The target was the LIM zinc-binding domain-containing protein from Tylenchoidea.

Target sequence: MNFGCAGDPDIKNCAFCGEKVQIADKLMVDREIIHKGCFNCCYCGAKLQAGNAAMEQSFFNRYGPRWYCAGSLGNCALVPVAQKDAKLKERGLNVKKTGKAKK

Starting nanobody sequence: QWQLVESGGGLVQAGGSLRLSCTASGFTFSDLYMGWYRQTAGNEREWVALIKSDGSTLYADSVKGRFTISRDNAKNTVYLQMNSLKPEDTAVYYCTAIEYIGKYRFDLYWGQGTPVTVSS

Backbone model:
Amino acid sequence: MNFGCAGDPDIKNCAFCGEKVQIADKLMVDREIIHKGCFNCCYCGAKLQAGNAAMEQSFFNRYGPRWYCAGSLGNCALVPVAQKDAKLKERGLNVKKTGKAKK
Amino acid sequence: QWQLVESGGGLVQAGGSLRLSCTASGFTFSDLYMGWYRQTAGNEREWVALIKSDGSTLYADSVKGRFTISRDNAKNTVYLQMNSLKPEDTAVYYCTAIEYIGKYRFDLYWGQGTPVTVSS
């Protein structure tokens, strides 16, 4: 396979938005690279922190990481799949993102 | 094959009590987080209560002090004791099982629901 050598070979794309991540904006959650500014609940939009986030495996398999509030009150991770999926569609987040593939 | 079976729903007068049960099979039950969720007509489903594998519990504000979630690992069963019921508690109640895969990922499983009607 081709070596894609246009620029920094270790540049990674945000698992959420698909755009390049600079070191200053980089966050690692569950072995995934994401912009600090993209780490928001996919249902309610609240900013997330690593200790207060979770994701449903079926959404990870279909869309890549889609993070939700986890916590003590009616948290967004517990919202039924159909309602979470409808919200993703509303926000244009129901599409696969571009990520770096093994070459 | 996994299964979640709710029971205990029905018609009850305001101020009354009901106990819902949910029996789970096809899981390692002692490792699950278990929860209850409810849905009223024309509204989105709302989370009601959660019991973690360690037995710690969490409640929605609307039910604190009135509802109690508990589990019996020997019977693979989670319970929701609902006291001081109000007409606004009328809903279909769904049992959920939450199976974590490491720290961040989980699978979410739903029962078919049991209707509860609270008459004034």

Every verdict on binding here, like every structure, came from a computed prediction and not from a measurement.

## Design 1: L58G

L58G, in the nanobody's CDR2 (numbered sequentially along the chain), was predicted to impair binding. The leucine had only grazed the target's G71, yet the glycine variant could not be placed reliably on the target. So faint a contact hardly explained the loss, and glycine may instead have made this part of the binder too flexible. The starting nanobody remained the parent sequence.

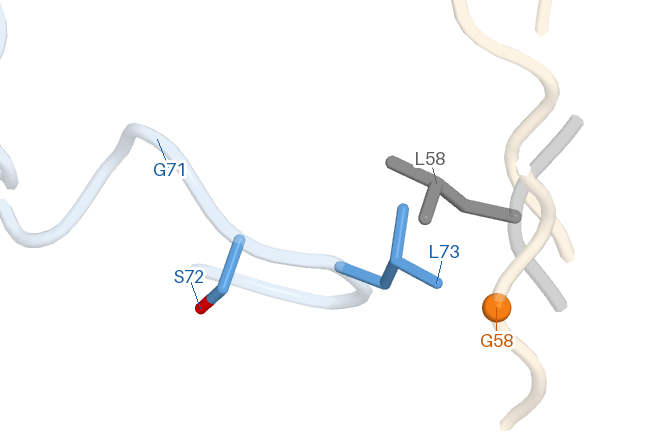
L58G beside the target's G71, S72 and L73, with the old side chain in gray, the new residue in orange and the target's residues in blue. Throughout, dashed lines are the polar contacts of just the one model drawn; only those that persist from model to model count as bonds in the text.

## Design 2: L108A

The bottom line on L108A, in CDR3, was poorer predicted binding than the parent sequence. The leucine had brushed the target's E56 and L78, and with alanine no dependable model of the complex emerged. Light as those contacts were, a methyl group may have been too small to cover this edge of the interface.

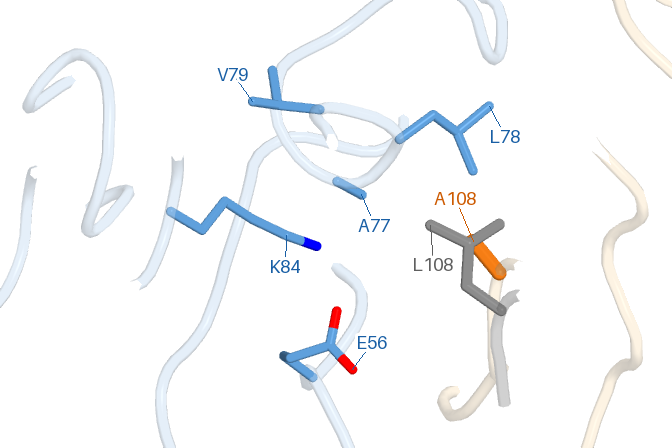
L108A with the target's E56, A77, L78, V79 and K84.

## Design 3: Y100A

Following Y100A in CDR3, the complex was predicted to be less stable than with the parent sequence. The tyrosine had made only glancing contact with the target's A54, and the alanine variant's position on the target was uncertain. The contacts offered little explanation, though the ring may have helped support the loop's shape.

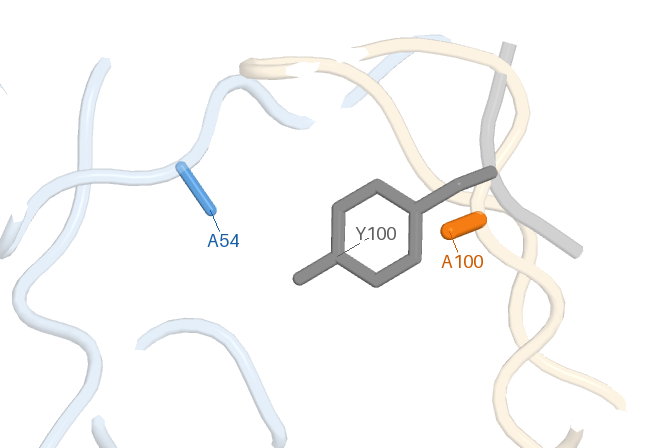
Y100A with the target's A54.

## Design 4: F106W

Against the parent sequence, the F106W variant lost on predicted affinity. This CDR3 phenylalanine had nestled against the target's A54, M55, E56 and A77, while its backbone hydrogen-bonded to the target's backbone at M55 and Q57. Tryptophan gave no convincing bound arrangement. Its larger double ring probably could not fit without disturbing that backbone pairing.

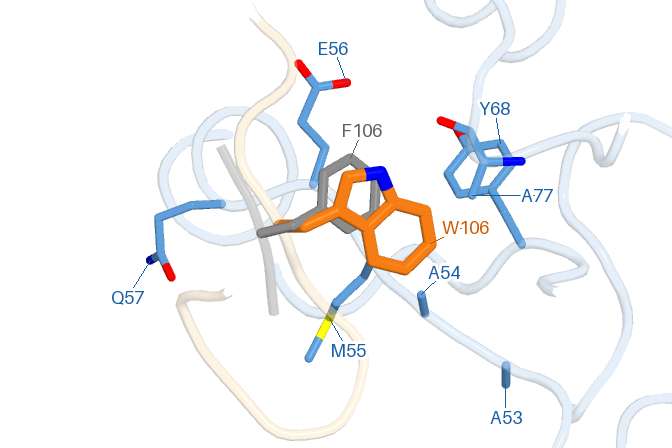
F106W laid onto the parent sequence's pose, among target residues including A54, M55, E56, Q57 and A77.

## Design 5: L58Y

With the parent sequence as the reference, L58Y came out equivalent in predicted binding and was not kept. A faint contact with the target's G71 gave way to a faint one with its N75, and the binder's Y104 lost touch with target A50. Taken with L58G, this suggested that position 58 benefited from a substantial side chain without needing a particular partner.

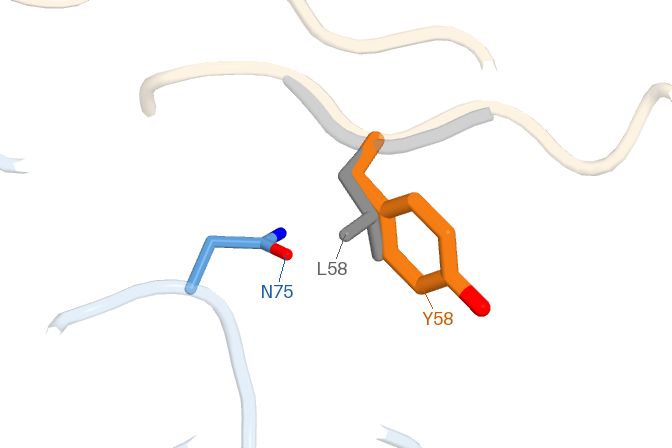
L58Y near the target's N75, with the earlier binder laid onto the new pose.

## Design 6: G102T

The G102T variant, set against the parent sequence, was predicted to be a stronger binder. This CDR3 glycine had made no consistent contact with the target, whereas threonine hydrogen-bonded to the target's D30. Elsewhere, the binder's R105 gained a hydrogen bond to target Q57, while its Y104 lost contact with target A50.

A hydroxyl is a natural donor for an aspartate's carboxylate, and replacing glycine with a branched residue may also have steadied the loop. This design became the parent sequence.

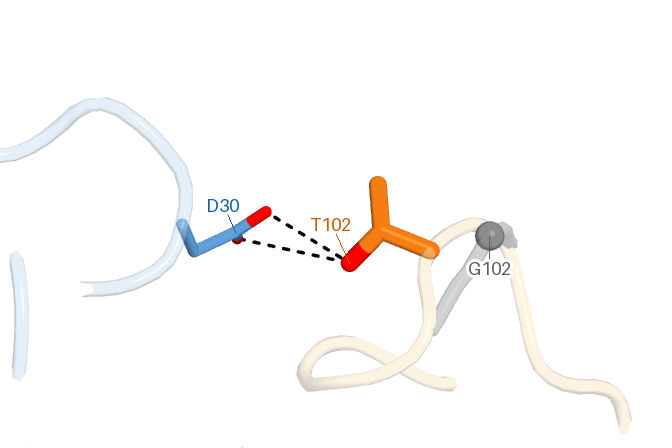
G102T with the target's D30.

## Design 7: Y104G

Y104G, in CDR3, was predicted to impair binding severely relative to the new parent sequence. The tyrosine had rested against the target's V29, D30 and W67 and shared a backbone hydrogen bond with its M55. With glycine, the binder found no well-defined place on the target. Glycine can form the same backbone bond in principle, so the likelier causes were the missing ring and a looser loop.

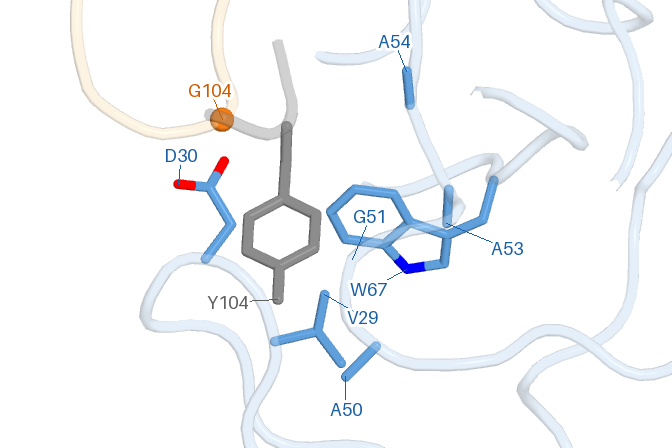
Y104G laid onto the parent sequence's pose, among target residues including V29, D30 and W67.

## Design 8: R105N

For R105N, also in CDR3, the verdict was far poorer predicted binding than the parent sequence. The arginine had formed a salt bridge with the target's D30, lain against its M55 and F60, and hydrogen-bonded to its Q57. The variant yielded no trustworthy complex. Short, neutral asparagine presumably could supply neither the charge for the aspartate nor the long hydrocarbon stem for the nonpolar pair.

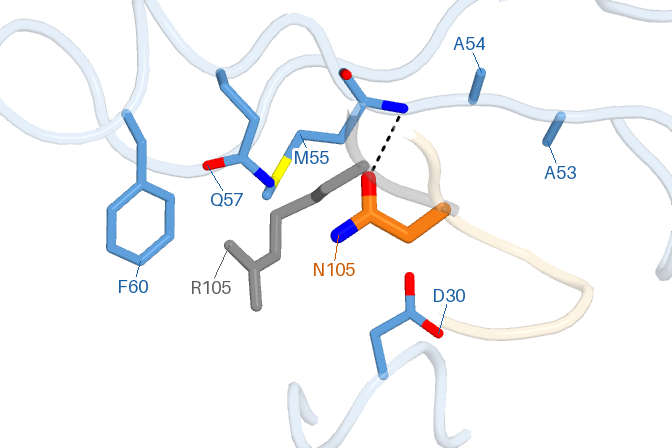
R105N among target residues including D30, M55, Q57 and F60.

## Design 9: L108P

After L108P, the modelled complex was far less stable than with the parent sequence. The leucine by now sat against the target's E56, and proline left the binding geometry unresolved. Proline restricts the backbone and removes its amide hydrogen, so it may have distorted the end of CDR3 as well as giving up the leucine's reach.

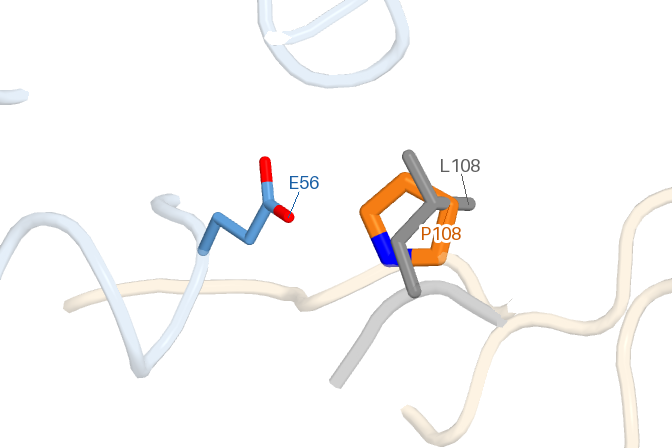
L108P laid onto the parent sequence's pose, beside the target's E56.

## Design 10: I101L

The I101L variant tied with the parent sequence on predicted affinity and was not carried forward. At this CDR3 position, both isoleucine and leucine leaned on the target's Q57. The two side chains have the same size and differ in where they branch, a distinction this contact apparently tolerated.

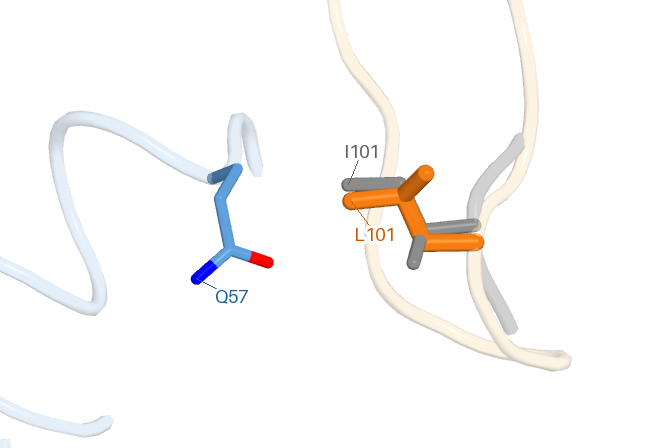
I101L with the target's Q57.

## Design 11: R105K

Compared with the parent sequence, R105K registered as equivalent in predicted binding. Lysine preserved the salt bridge to the target's D30 and the contacts with its M55 and F60, but not the hydrogen bond to its Q57. Alongside R105N, this implied that a positive charge on a long side chain was what mattered, and that the hydrogen bond was dispensable. The parent sequence kept its arginine.

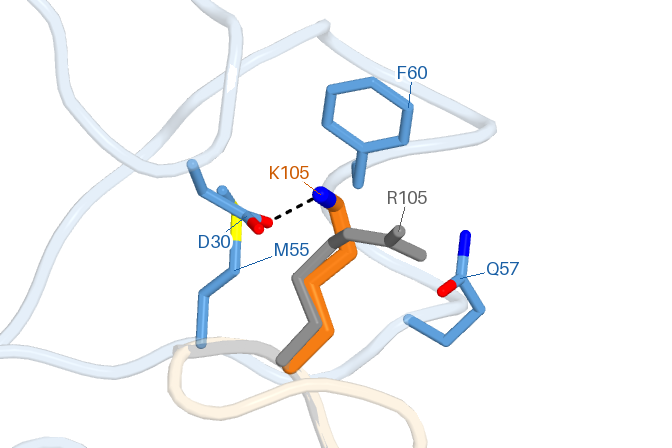
R105K with the target's D30, M55, Q57 and F60.

## Design 12: F106E

Set against the parent sequence, the F106E variant was predicted to be a far weaker binder. Phenylalanine had contacted the target's A54, M55, E56, A77 and L78, with backbone hydrogen bonds to its M55 and Q57. No reliable placement was found with glutamate, which would have brought a negative charge into a largely nonpolar site next to the target's own E56. Together with F106W, this pointed to a site selective for both chemistry and size.

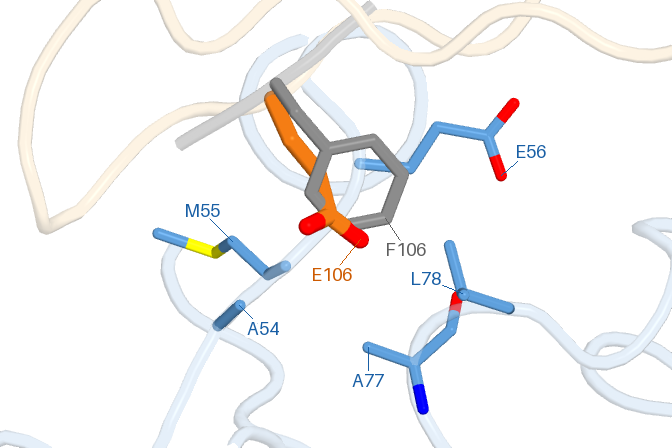
F106E laid onto the parent sequence's pose, with the target's A54, M55, E56, A77 and L78.

## Design 13: L108H

L108H was a probable wash, with predicted binding close to that of the parent sequence. Histidine replaced the leucine's packing against target E56 with a hydrogen bond to it. The binder's D107 also gained contact with target Q57, while its E44 lost a hydrogen bond to target Q83. These changes may have offset one another, and the position seemed to accept a sizeable polar residue more readily than alanine or proline. Leucine stayed.

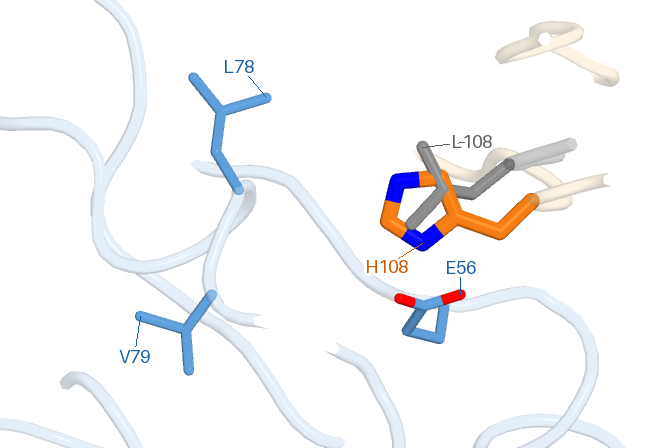
L108H with the target's E56, L78 and V79.

## Design 14: Y104V

The upshot of Y104V was much poorer predicted binding than the parent sequence. Tyrosine had spanned the target's V29, D30 and W67 while pairing with the backbone of its M55, but the valine variant settled into no clear binding mode. Since valine and glycine both fared badly, extra flexibility was unlikely to be the whole story. The site seemed to need the reach and flat face of the ring.

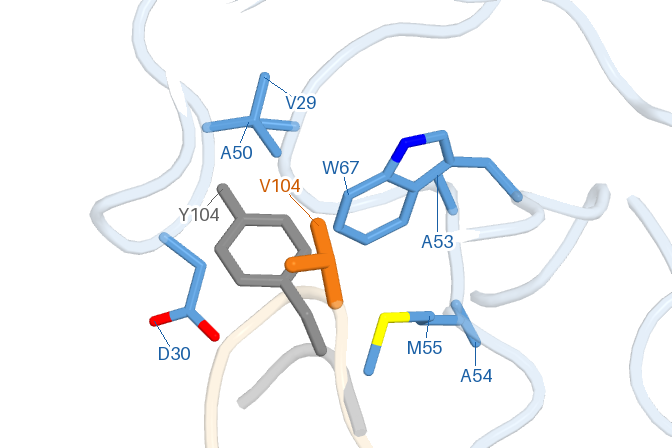
Y104V among target residues including V29, D30, M55 and W67.

## Design 15: I98F

Following I98F, near the start of CDR3, the complex was predicted to be far more stable than with the parent sequence. Both residues pressed against the target's L78. Farther along the binder's loop, R105 added close packing with target D30 and D107 met target Q57, while F106 lost contact with target A77.

The broader phenyl ring may have covered the target's leucine more fully and shifted how the loop sat, although the contacts alone did not explain so large a gain. This design, carrying G102T and I98F, became the parent sequence.

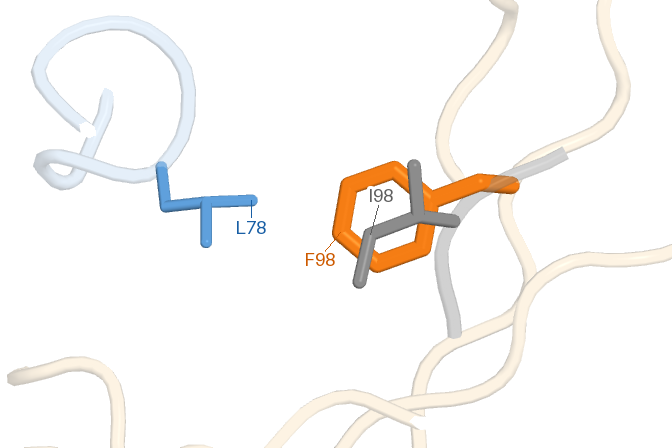
I98F with the target's L78.

## Design 16: D107Y

Against the updated parent sequence, the D107Y variant lost heavily on predicted affinity. The CDR3 aspartate had lain beside the target's Q57, and with tyrosine the complex could not be modelled with any certainty. The bulky ring may have crowded this spot, or the aspartate may have helped shape the loop. A single mutation could not separate those possibilities.

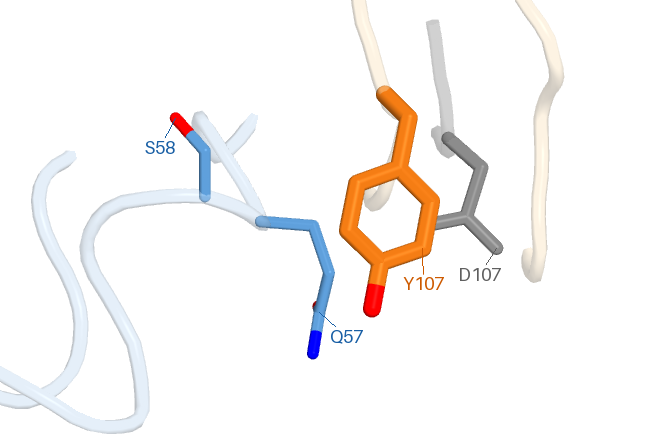
D107Y with the target's Q57 and S58.

## Design 17: L50V

With the parent sequence as the reference, L50V in CDR2 came out better in predicted binding. Leucine and valine both touched the target's L78, so no new partner accounted for the improvement. The shorter valine may have fitted more comfortably now that the binder's larger F98 contacted the same target residue. The mutation was kept.

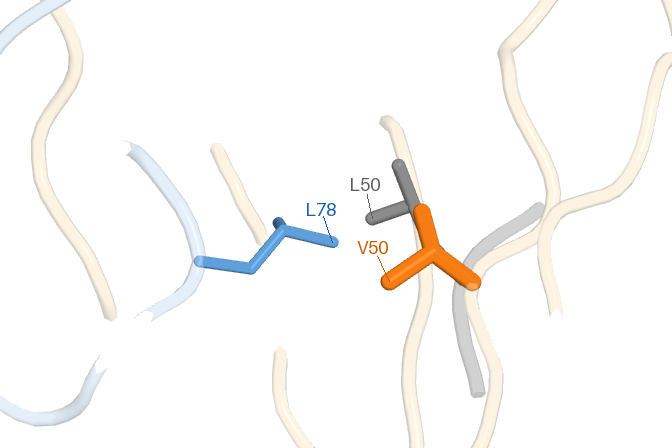
L50V with the target's L78.

## What the predictions favored

The best design overall combined G102T, I98F and L50V, and was predicted to bind far better than the starting nanobody, with a confidently modelled interface.

Final sequence: QWQLVESGGGLVQAGGSLRLSCTASGFTFSDLYMGWYRQTAGNEREWVAVIKSDGSTLYADSVKGRFTISRDNAKNTVYLQMNSLKPEDTAVYYCTAFEYITKYRFDLYWGQGTPVTVSS

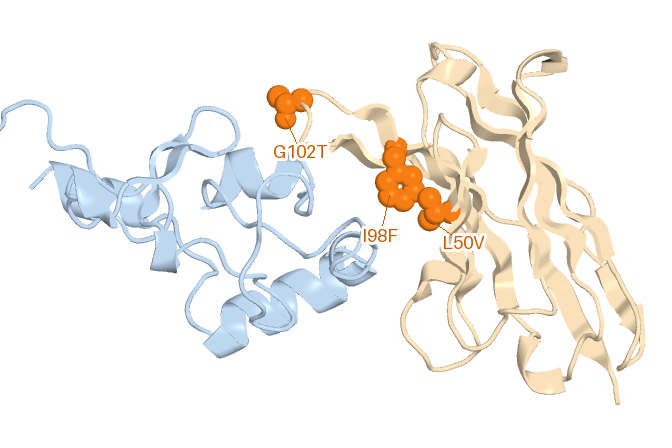
The whole final complex, with the target in pale blue, the binder in pale orange and the side chains from L50V, I98F and G102T as orange spheres.

The predictions favored a binder whose CDR3 paired its backbone with the target's M55 and Q57 and presented well-matched side chains along that stretch. Binder position 104 did best with tyrosine's ring against target V29 and D30. Position 105 called for a long, positive residue, arginine or lysine, to reach target D30 while lying across M55 and F60. Position 106 preferred phenylalanine against target A54, M55 and E56. Threonine at binder position 102 gave the target's D30 a further polar partner.

The other focus was the nonpolar patch around the target's L78 and P80. The binder's F98, V50 and framework W47 gathered around that leucine, and its Y37 hydrogen-bonded to the leucine's backbone. The binder's Y37 and R45 met the proline, with E44 and R45 reaching target Q83. Fit appeared to count for more than bulk here, since the predictions favored a larger hydrophobic residue at 98 and then a smaller one at 50.

The binder had some latitude, accepting tyrosine at 58, leucine at 101 and histidine at 108 with little predicted change. The predictions argued against glycine at 58, alanine at 100 or 108, and tryptophan at 106. They argued most strongly against removing the ring at 104, putting a short neutral residue at 105 or a negative charge at 106, and introducing tyrosine at 107 or proline at 108.